On ribosomal protein bL9 from Bacillota, the binder covered one face of a helix and a neighbouring loop. This surface combined a patch of leucine and valine side chains with a polar rim of glutamines and charged residues.

Target sequence: MKVILQQEVKKLGKKGDIIEVSEGYARNYLLVQKLAIPATAINVNTASQKKASEERKAQQAIDEANLLAAQMSKVEVTIPVKIGEGGKLFGSVTSKDIAEALVSQHKVDLDKRKIDLKDGIKGIGTHTVSIKLHPEISAKIQVHIVPKQ

Starting sequence of the 94-residue minibinder: SEEEEADQEVEEEAAEGGGEASAELYRIYRRYRRRIGKRDTRRVARMTYRSFRDFLRAAKTERKKQAVPRVFRWFMRQALKAYRAEAAEEAEQQ

Computed backbone of the complex, before any changes:
Amino acid sequence: MKVILQQEVKKLGKKGDIIEVSEGYARNYLLVQKLAIPATAINVNTASQKKASEERKAQQAIDEANLLAAQMSKVEVTIPVKIGEGGKLFGSVTSKDIAEALVSQHKVDLDKRKIDLKDGIKGIGTHTVSIKLHPEISAKIQVHIVPKQ
Amino acid sequence: SEEEEADQEVEEEAAEGGGEASAELYRIYRRYRRRIGKRDTRRVARMTYRSFRDFLRAAKTERKKQAVPRVFRWFMRQALKAYRAEAAEEAEQQ
Repeated sequence: MKVILQQEVKKLGKKGDIIEVSEGYARNYLLVQKLAIPATAINVNTASQKKASEERKAQQAIDEANLLAAQMSKVEVTIPVKIGEGGKLFGSVTSKDIAEALVSQHKVDLDKRKIDLKDGIKGIGTHTVSIKLHPEISAKIQVHIVPKQ
Repeated sequence: SEEEEADQEVEEEAAEGGGEASAELYRIYRRYRRRIGKRDTRRVARMTYRSFRDFLRAAKTERKKQAVPRVFRWFMRQALKAYRAEAAEEAEQQ
């Protein structure tokens, strides 16, 4: 029996794949659990149209991310910090701090989880920070850490 | 009037790229001018103008060109969000 997967099923396939399975497995598990639907001509046509739409949206997202990355790469933020003895920070500059600076200085509200910062910034100076706009597309912005007056 | 000249400048810049993407960009500009005012929409347009023009000229397909109005709308939504936040703060402070 041919079925169309409605979500990723481990070892069977991805959402939208048309696979052949035993009738018992389809009727007693896949269809009942709503993990698949029968691969009728109508369902295949509908699934094909949905897959084409999703692929177009994914490509549009890539194009948008590339343009946004080019625009965001011109963005710089300045974060004044308190320093201790020897010019070291009294803590670290986090993704949250950078996100807040983007809102206040450039009116850009980005999710702090898109800011690729494994560890906080612990030094004065200019740091290049990556922003994940898409899994394969990042922008690099300049973050200037300066002493607080 | 000075407002009409500024709008014509944006319209001419959008039309320079040609096609459906440029027409959509101008429609977004006009829509958001009514929502957040002339000053803020011009700021967004001027901030993005060169990057968008260069992208439109380099794009080989209409699909790629359609990234411009979508990203422009994103920047306009950011400006609208900031506009509403400022208005809410003013109302709270009286």

The binder's third and fourth helices lay against target L67, L68, Q71 and V108, with salt bridges to target D63, E64, K107 and D109. All structures and binding outcomes here were computed, and none was tested by experiment. Each variant was made from, and compared with, the best design so far, called the parent sequence.

## Variant 1: R70P+F75L

In helix 4, binder R70 formed a salt bridge with target E64, while F75 rested against target L68, Q71 and V108. With R70P+F75L, predicted binding was greatly reduced, and no reliable complex emerged. Proline removes the charge and disrupts helical hydrogen bonding, and leucine covers less surface than phenylalanine. Either could have been responsible.

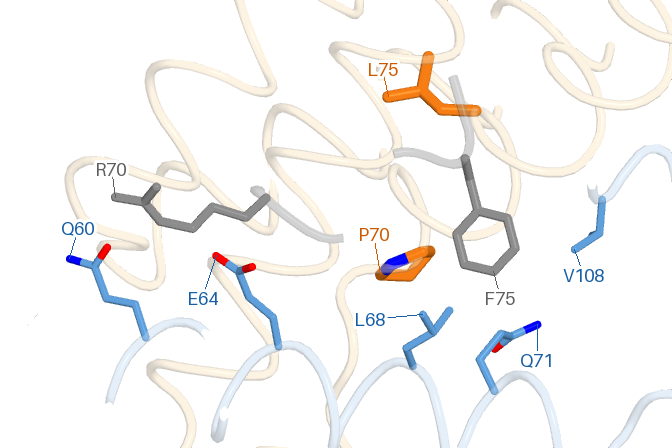
R70P+F75L overlaid on the parent complex near target Q60, E64, L68, Q71 and V108, with old side chains gray, new ones orange and target residues blue. These views use one predicted model apiece and draw its polar contacts as dashes; a bond that most other predictions lack is treated as absent in the text.

## Variant 2: R63K+F75M

R63K altered a helix 4 arginine that touched target Q59 and paired with D63, while F75M replaced the ring lying on target L68, Q71 and V108. The modelled interface deteriorated sharply, leaving the binder's placement uncertain. Charge and hydrophobicity were preserved, so arginine's reach or the ring's shape may have mattered.

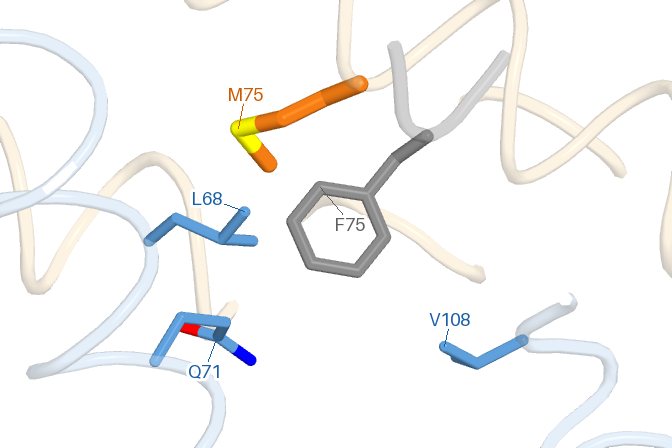
F75M overlaid on the parent complex beside target L68, Q71 and V108.

## Variant 3: F52P

Binder F52, in helix 3, lay against target L67. The F52P variant was predicted to bind far more weakly, with no dependable binding mode. Proline probably both removed a hydrophobic contact and distorted the helix, since it cannot donate a backbone hydrogen bond.

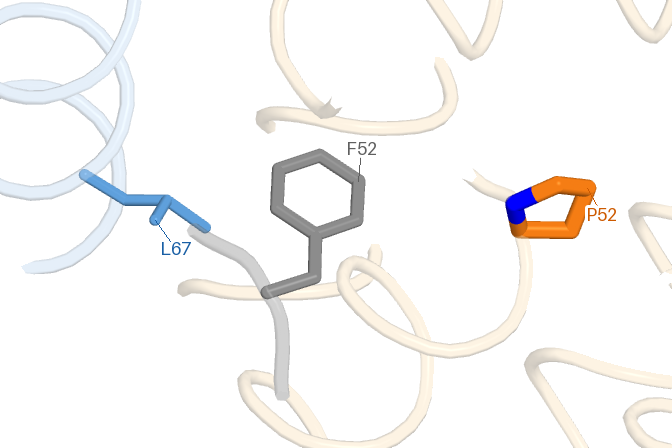
F52P superimposed on the parent complex next to target L67.

## Variant 4: T48Y+V68M

Binder T48 in helix 3 touched target Q71, and V68 in helix 4 touched target L67. T48Y+V68M greatly reduced predicted binding, and the new contacts could not be assigned with confidence. Both replacements were larger and may have crowded the interface, though their effects were not separated.

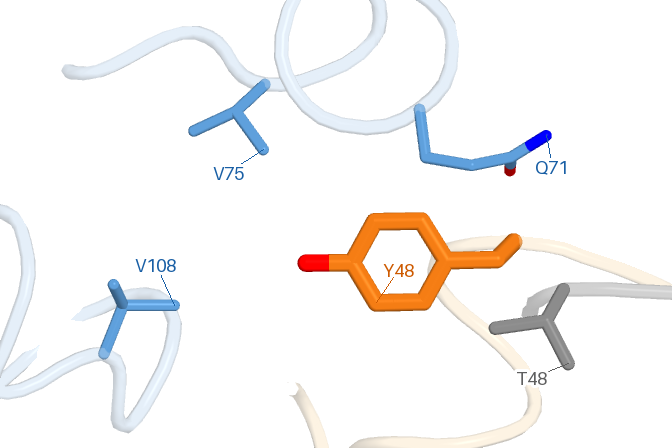
T48Y with target Q71, V75 and V108.

## Variant 5: S51M

The hydroxyl of binder S51, in helix 3, was hydrogen-bonded to target Q71. After S51M, the modelled interface deteriorated severely and no convincing arrangement remained. Methionine is longer and has no hydroxyl, which suggested that this site needed a small polar group.

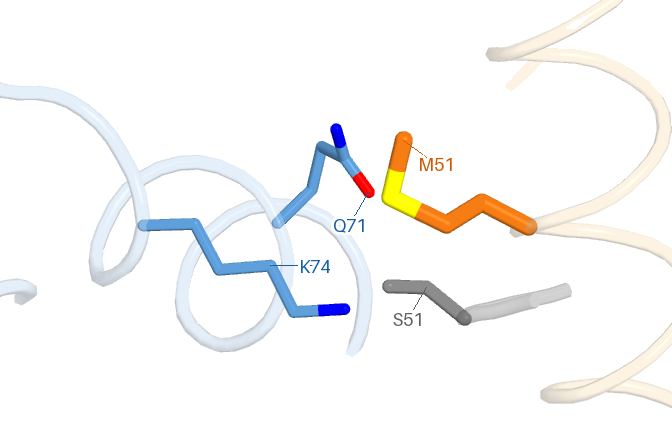
S51M overlaid on the parent complex near target Q71 and K74.

## Variant 6: V71K+A82T

Binder V71 sat among target E64, L67 and L68, and A82, farther along helix 4, touched target K107. Predicted binding was much reduced by V71K+A82T, and the complex was poorly defined. Placing a charge against leucines was a plausible cost, even with E64 nearby, but the bulkier threonine could also have contributed.

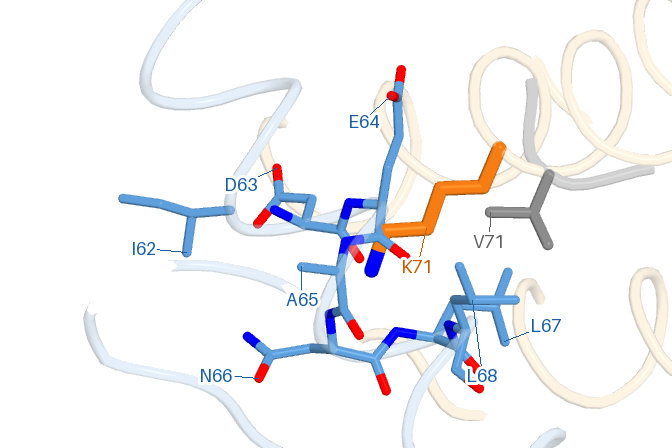
V71K overlaid on the parent complex along target residues I62 to L68.

## Variant 7: S51T+A67Q

S51T added a methyl group to the binder's hydrogen-bonding partner for target Q71, and A67Q lengthened a helix 4 residue lying against target D63 and E64. This variant was predicted to bind much more weakly and had no trustworthy orientation. Although threonine kept a hydroxyl, either position may have lacked room for extra atoms.

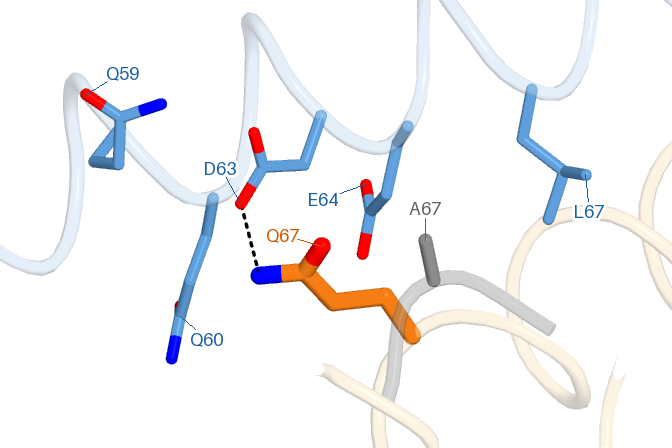
A67Q with target Q59, Q60, D63, E64 and L67.

## Variant 8: T48R

T48R, made alone, replaced the threonine resting on target Q71. The modelled interface deteriorated greatly, and the binder could not be placed reliably. As with the earlier tyrosine, a large side chain may not have fitted where a compact one had.

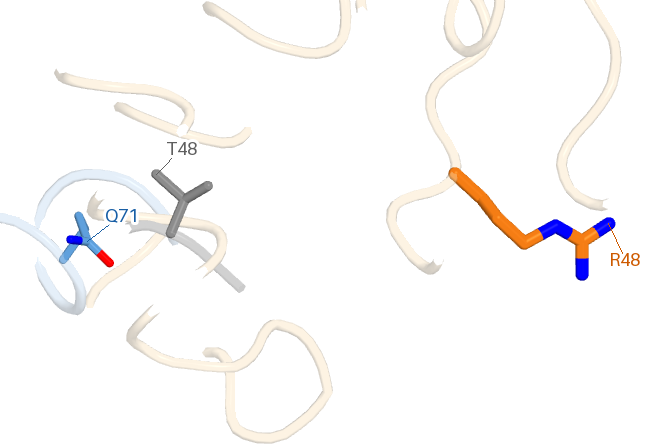
T48R superimposed on the parent complex beside target Q71.

## Variant 9: E86P

Binder E86, late in helix 4, formed a salt bridge with target K107. With E86P, predicted binding was improved, and this variant became the parent sequence.

P86 made no persistent contact with the target. Instead, helix 3 engaged K107: binder D40 formed a salt bridge with it, and T41 and V44 packed against it. Binder M47 lost its backbone hydrogen bond to target Q71, and A67 lost contact with target D63 and E64. Removing the glutamate, or bending the helix, may have let the lysine settle among better partners.

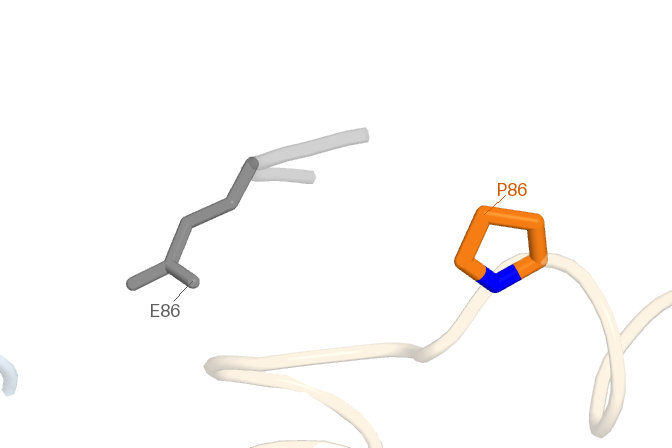
E86P, with the earlier binder superimposed on the new complex.

## Variant 10: S51H+R70K

In the new parent sequence, binder S51 was hydrogen-bonded to both target Q71 and K74, and R70 still paired with target E64. S51H+R70K was predicted to bind far more weakly, without a well-defined complex. Histidine may have been too bulky to reproduce serine's bonds, or lysine may have met E64 less effectively than arginine.

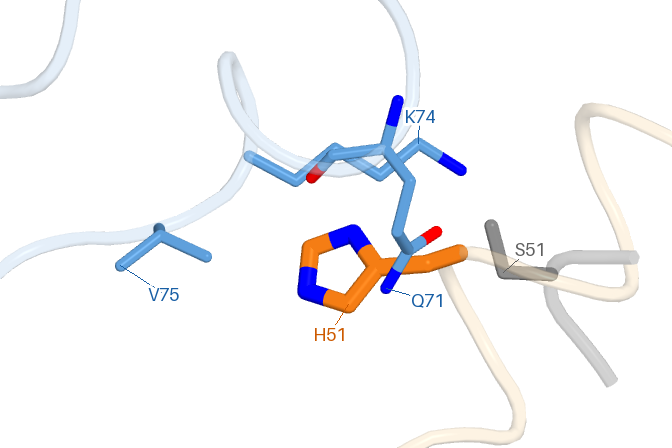
S51H overlaid on the parent complex near target Q71, K74 and V75.

## Variant 11: Q78L

Binder Q78, in helix 4, made a hydrogen bond to the backbone of target D109. Predicted binding was reduced by Q78L. The leucine only grazed target K107, V108 and D109. Binder K81 gained packing against D109, but T41 lost contact with K107, and W74 with target L68 and V108. The glutamine's hydrogen bond, which leucine cannot make, had probably helped hold the neighbouring contacts in place.

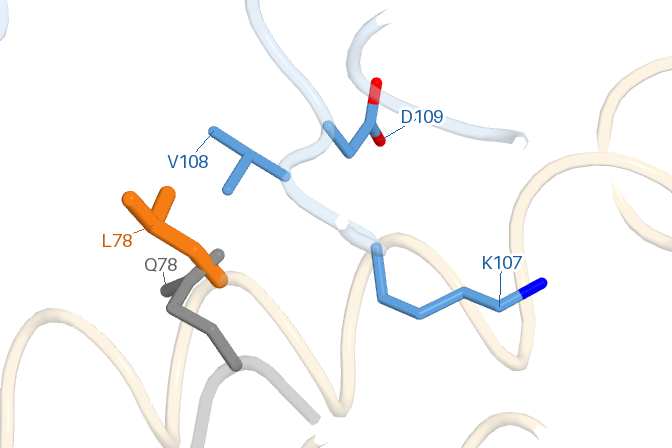
Q78L beside target K107, V108 and D109.

## Variant 12: S51A

S51A removed only the hydroxyl that bonded to target Q71 and K74. The modelled interface deteriorated drastically, with no credible binding mode. Crowding could not explain the effect of a smaller residue, so the hydroxyl itself appeared important. The earlier replacements at this position might likewise have removed or misplaced its hydrogen bonds.

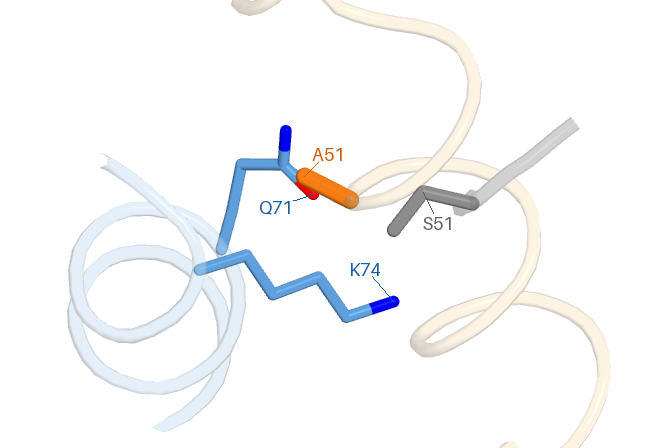
S51A superimposed on the parent complex with target Q71 and K74.

## Variant 13: F55M+V68A

Binder F55, in helix 3, spread across target L67, A70, Q71 and K74, while V68 also touched L67. F55M+V68A strongly reduced predicted binding. Neither new residue kept a lasting target contact, the binder shifted, and its D40 lost the salt bridge to target K107. Thinner hydrophobic cover around L67 was a likely cause, but neither change could be singled out.

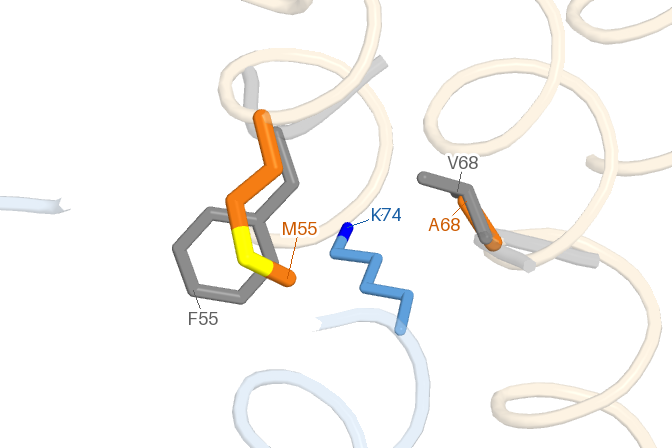
F55M+V68A near target K74, with the earlier binder superimposed on the new complex.

## Variant 14: G19S+P69Y

Binder G19 lay in a loop and P69 in helix 4, and neither made a steady contact with the target. The modelled interface improved with G19S+P69Y, and both changes were carried into the parent sequence. S19 and Y69 also stayed clear of the target, so contacts did not explain the gain. Removing a proline may have regularized the helix carrying V68, R70 and V71, or serine may have stiffened the loop.

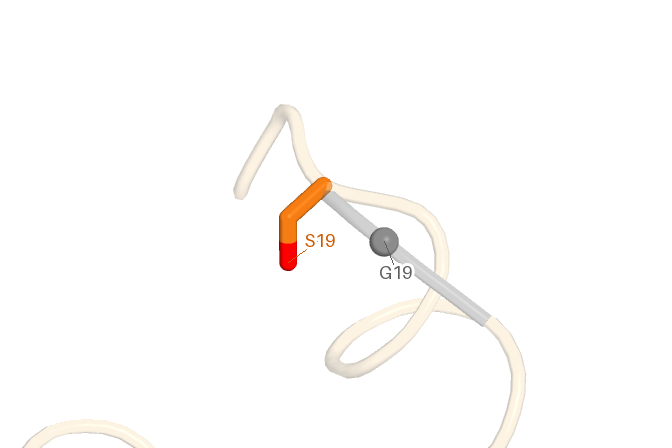
G19S in the binder, with no target residue close enough to be drawn.

## Variant 15: F52Y+E92A

Binder F52 now rested on target Q71, whereas E92, near the end of helix 4, had no regular target partner. F52Y+E92A was predicted to bind much more weakly and was not retained. Y52 still touched Q71, and A92 remained away from the target, leaving no clear explanation in the contacts. The added hydroxyl may have been hard to accommodate, or losing the glutamate may have affected the binder's own structure.

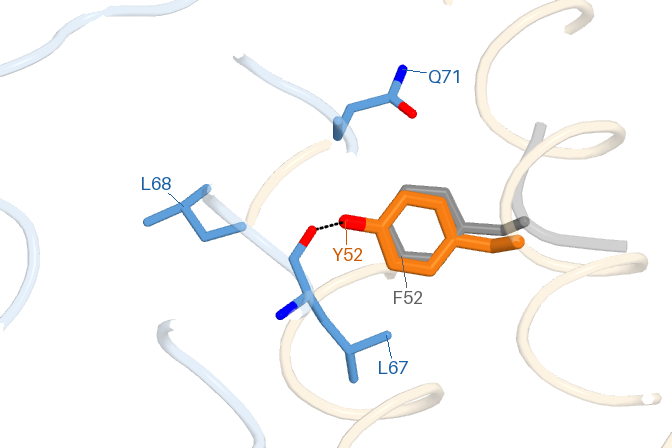
F52Y with target L67, L68 and Q71.

## What the target favored

The best design was variant 14, which carried G19S+P69Y+E86P. Its interface was modelled with confidence, and its predicted binding was far better than that of the starting design, although none of the new side chains steadily touched the target.

Final sequence: SEEEEADQEVEEEAAEGGSEASAELYRIYRRYRRRIGKRDTRRVARMTYRSFRDFLRAAKTERKKQAVYRVFRWFMRQALKAYRAPAAEEAEQQ

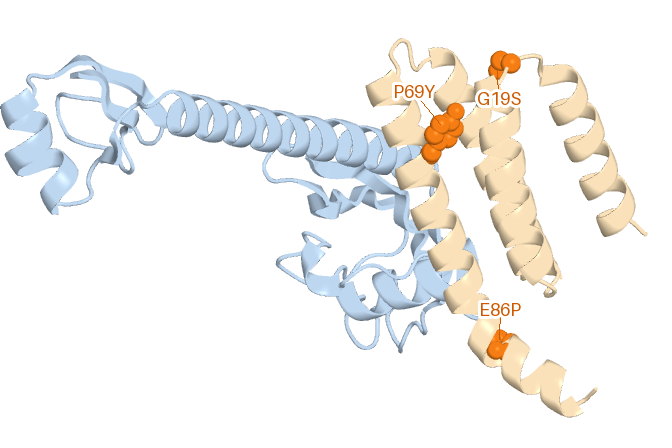
The final complex, with the target pale blue, the binder pale orange and side chains that differ from the start shown as orange spheres.

The predictions favored a hydrophobic centre, with binder F55, V68 and V71 covering target L67, and W74 and F75 covering target L68 and V108. Around target Q71, they favored a compact T48, a phenylalanine at binder position 52 and, most clearly, the small hydroxyl side chain of S51, which also reached target K74.

At the rim, the preferred design matched charges: binder R63, R70 and K81 paired with target D63, E64 and D109, respectively. Target K107 was better served by binder D40, T41 and V44 than by E86, and the D109 backbone favored a hydrogen-bonding side chain such as binder Q78.

The predictions argued against bulk at binder positions 48 and 51, loss of the hydrogen bonds from S51 or Q78, and proline within the contacting stretch of a helix, although proline helped farther out at position 86. Charging or thinning the hydrophobic centre and exchanging the arginines for lysine also appeared unfavorable, but that evidence came only from paired changes.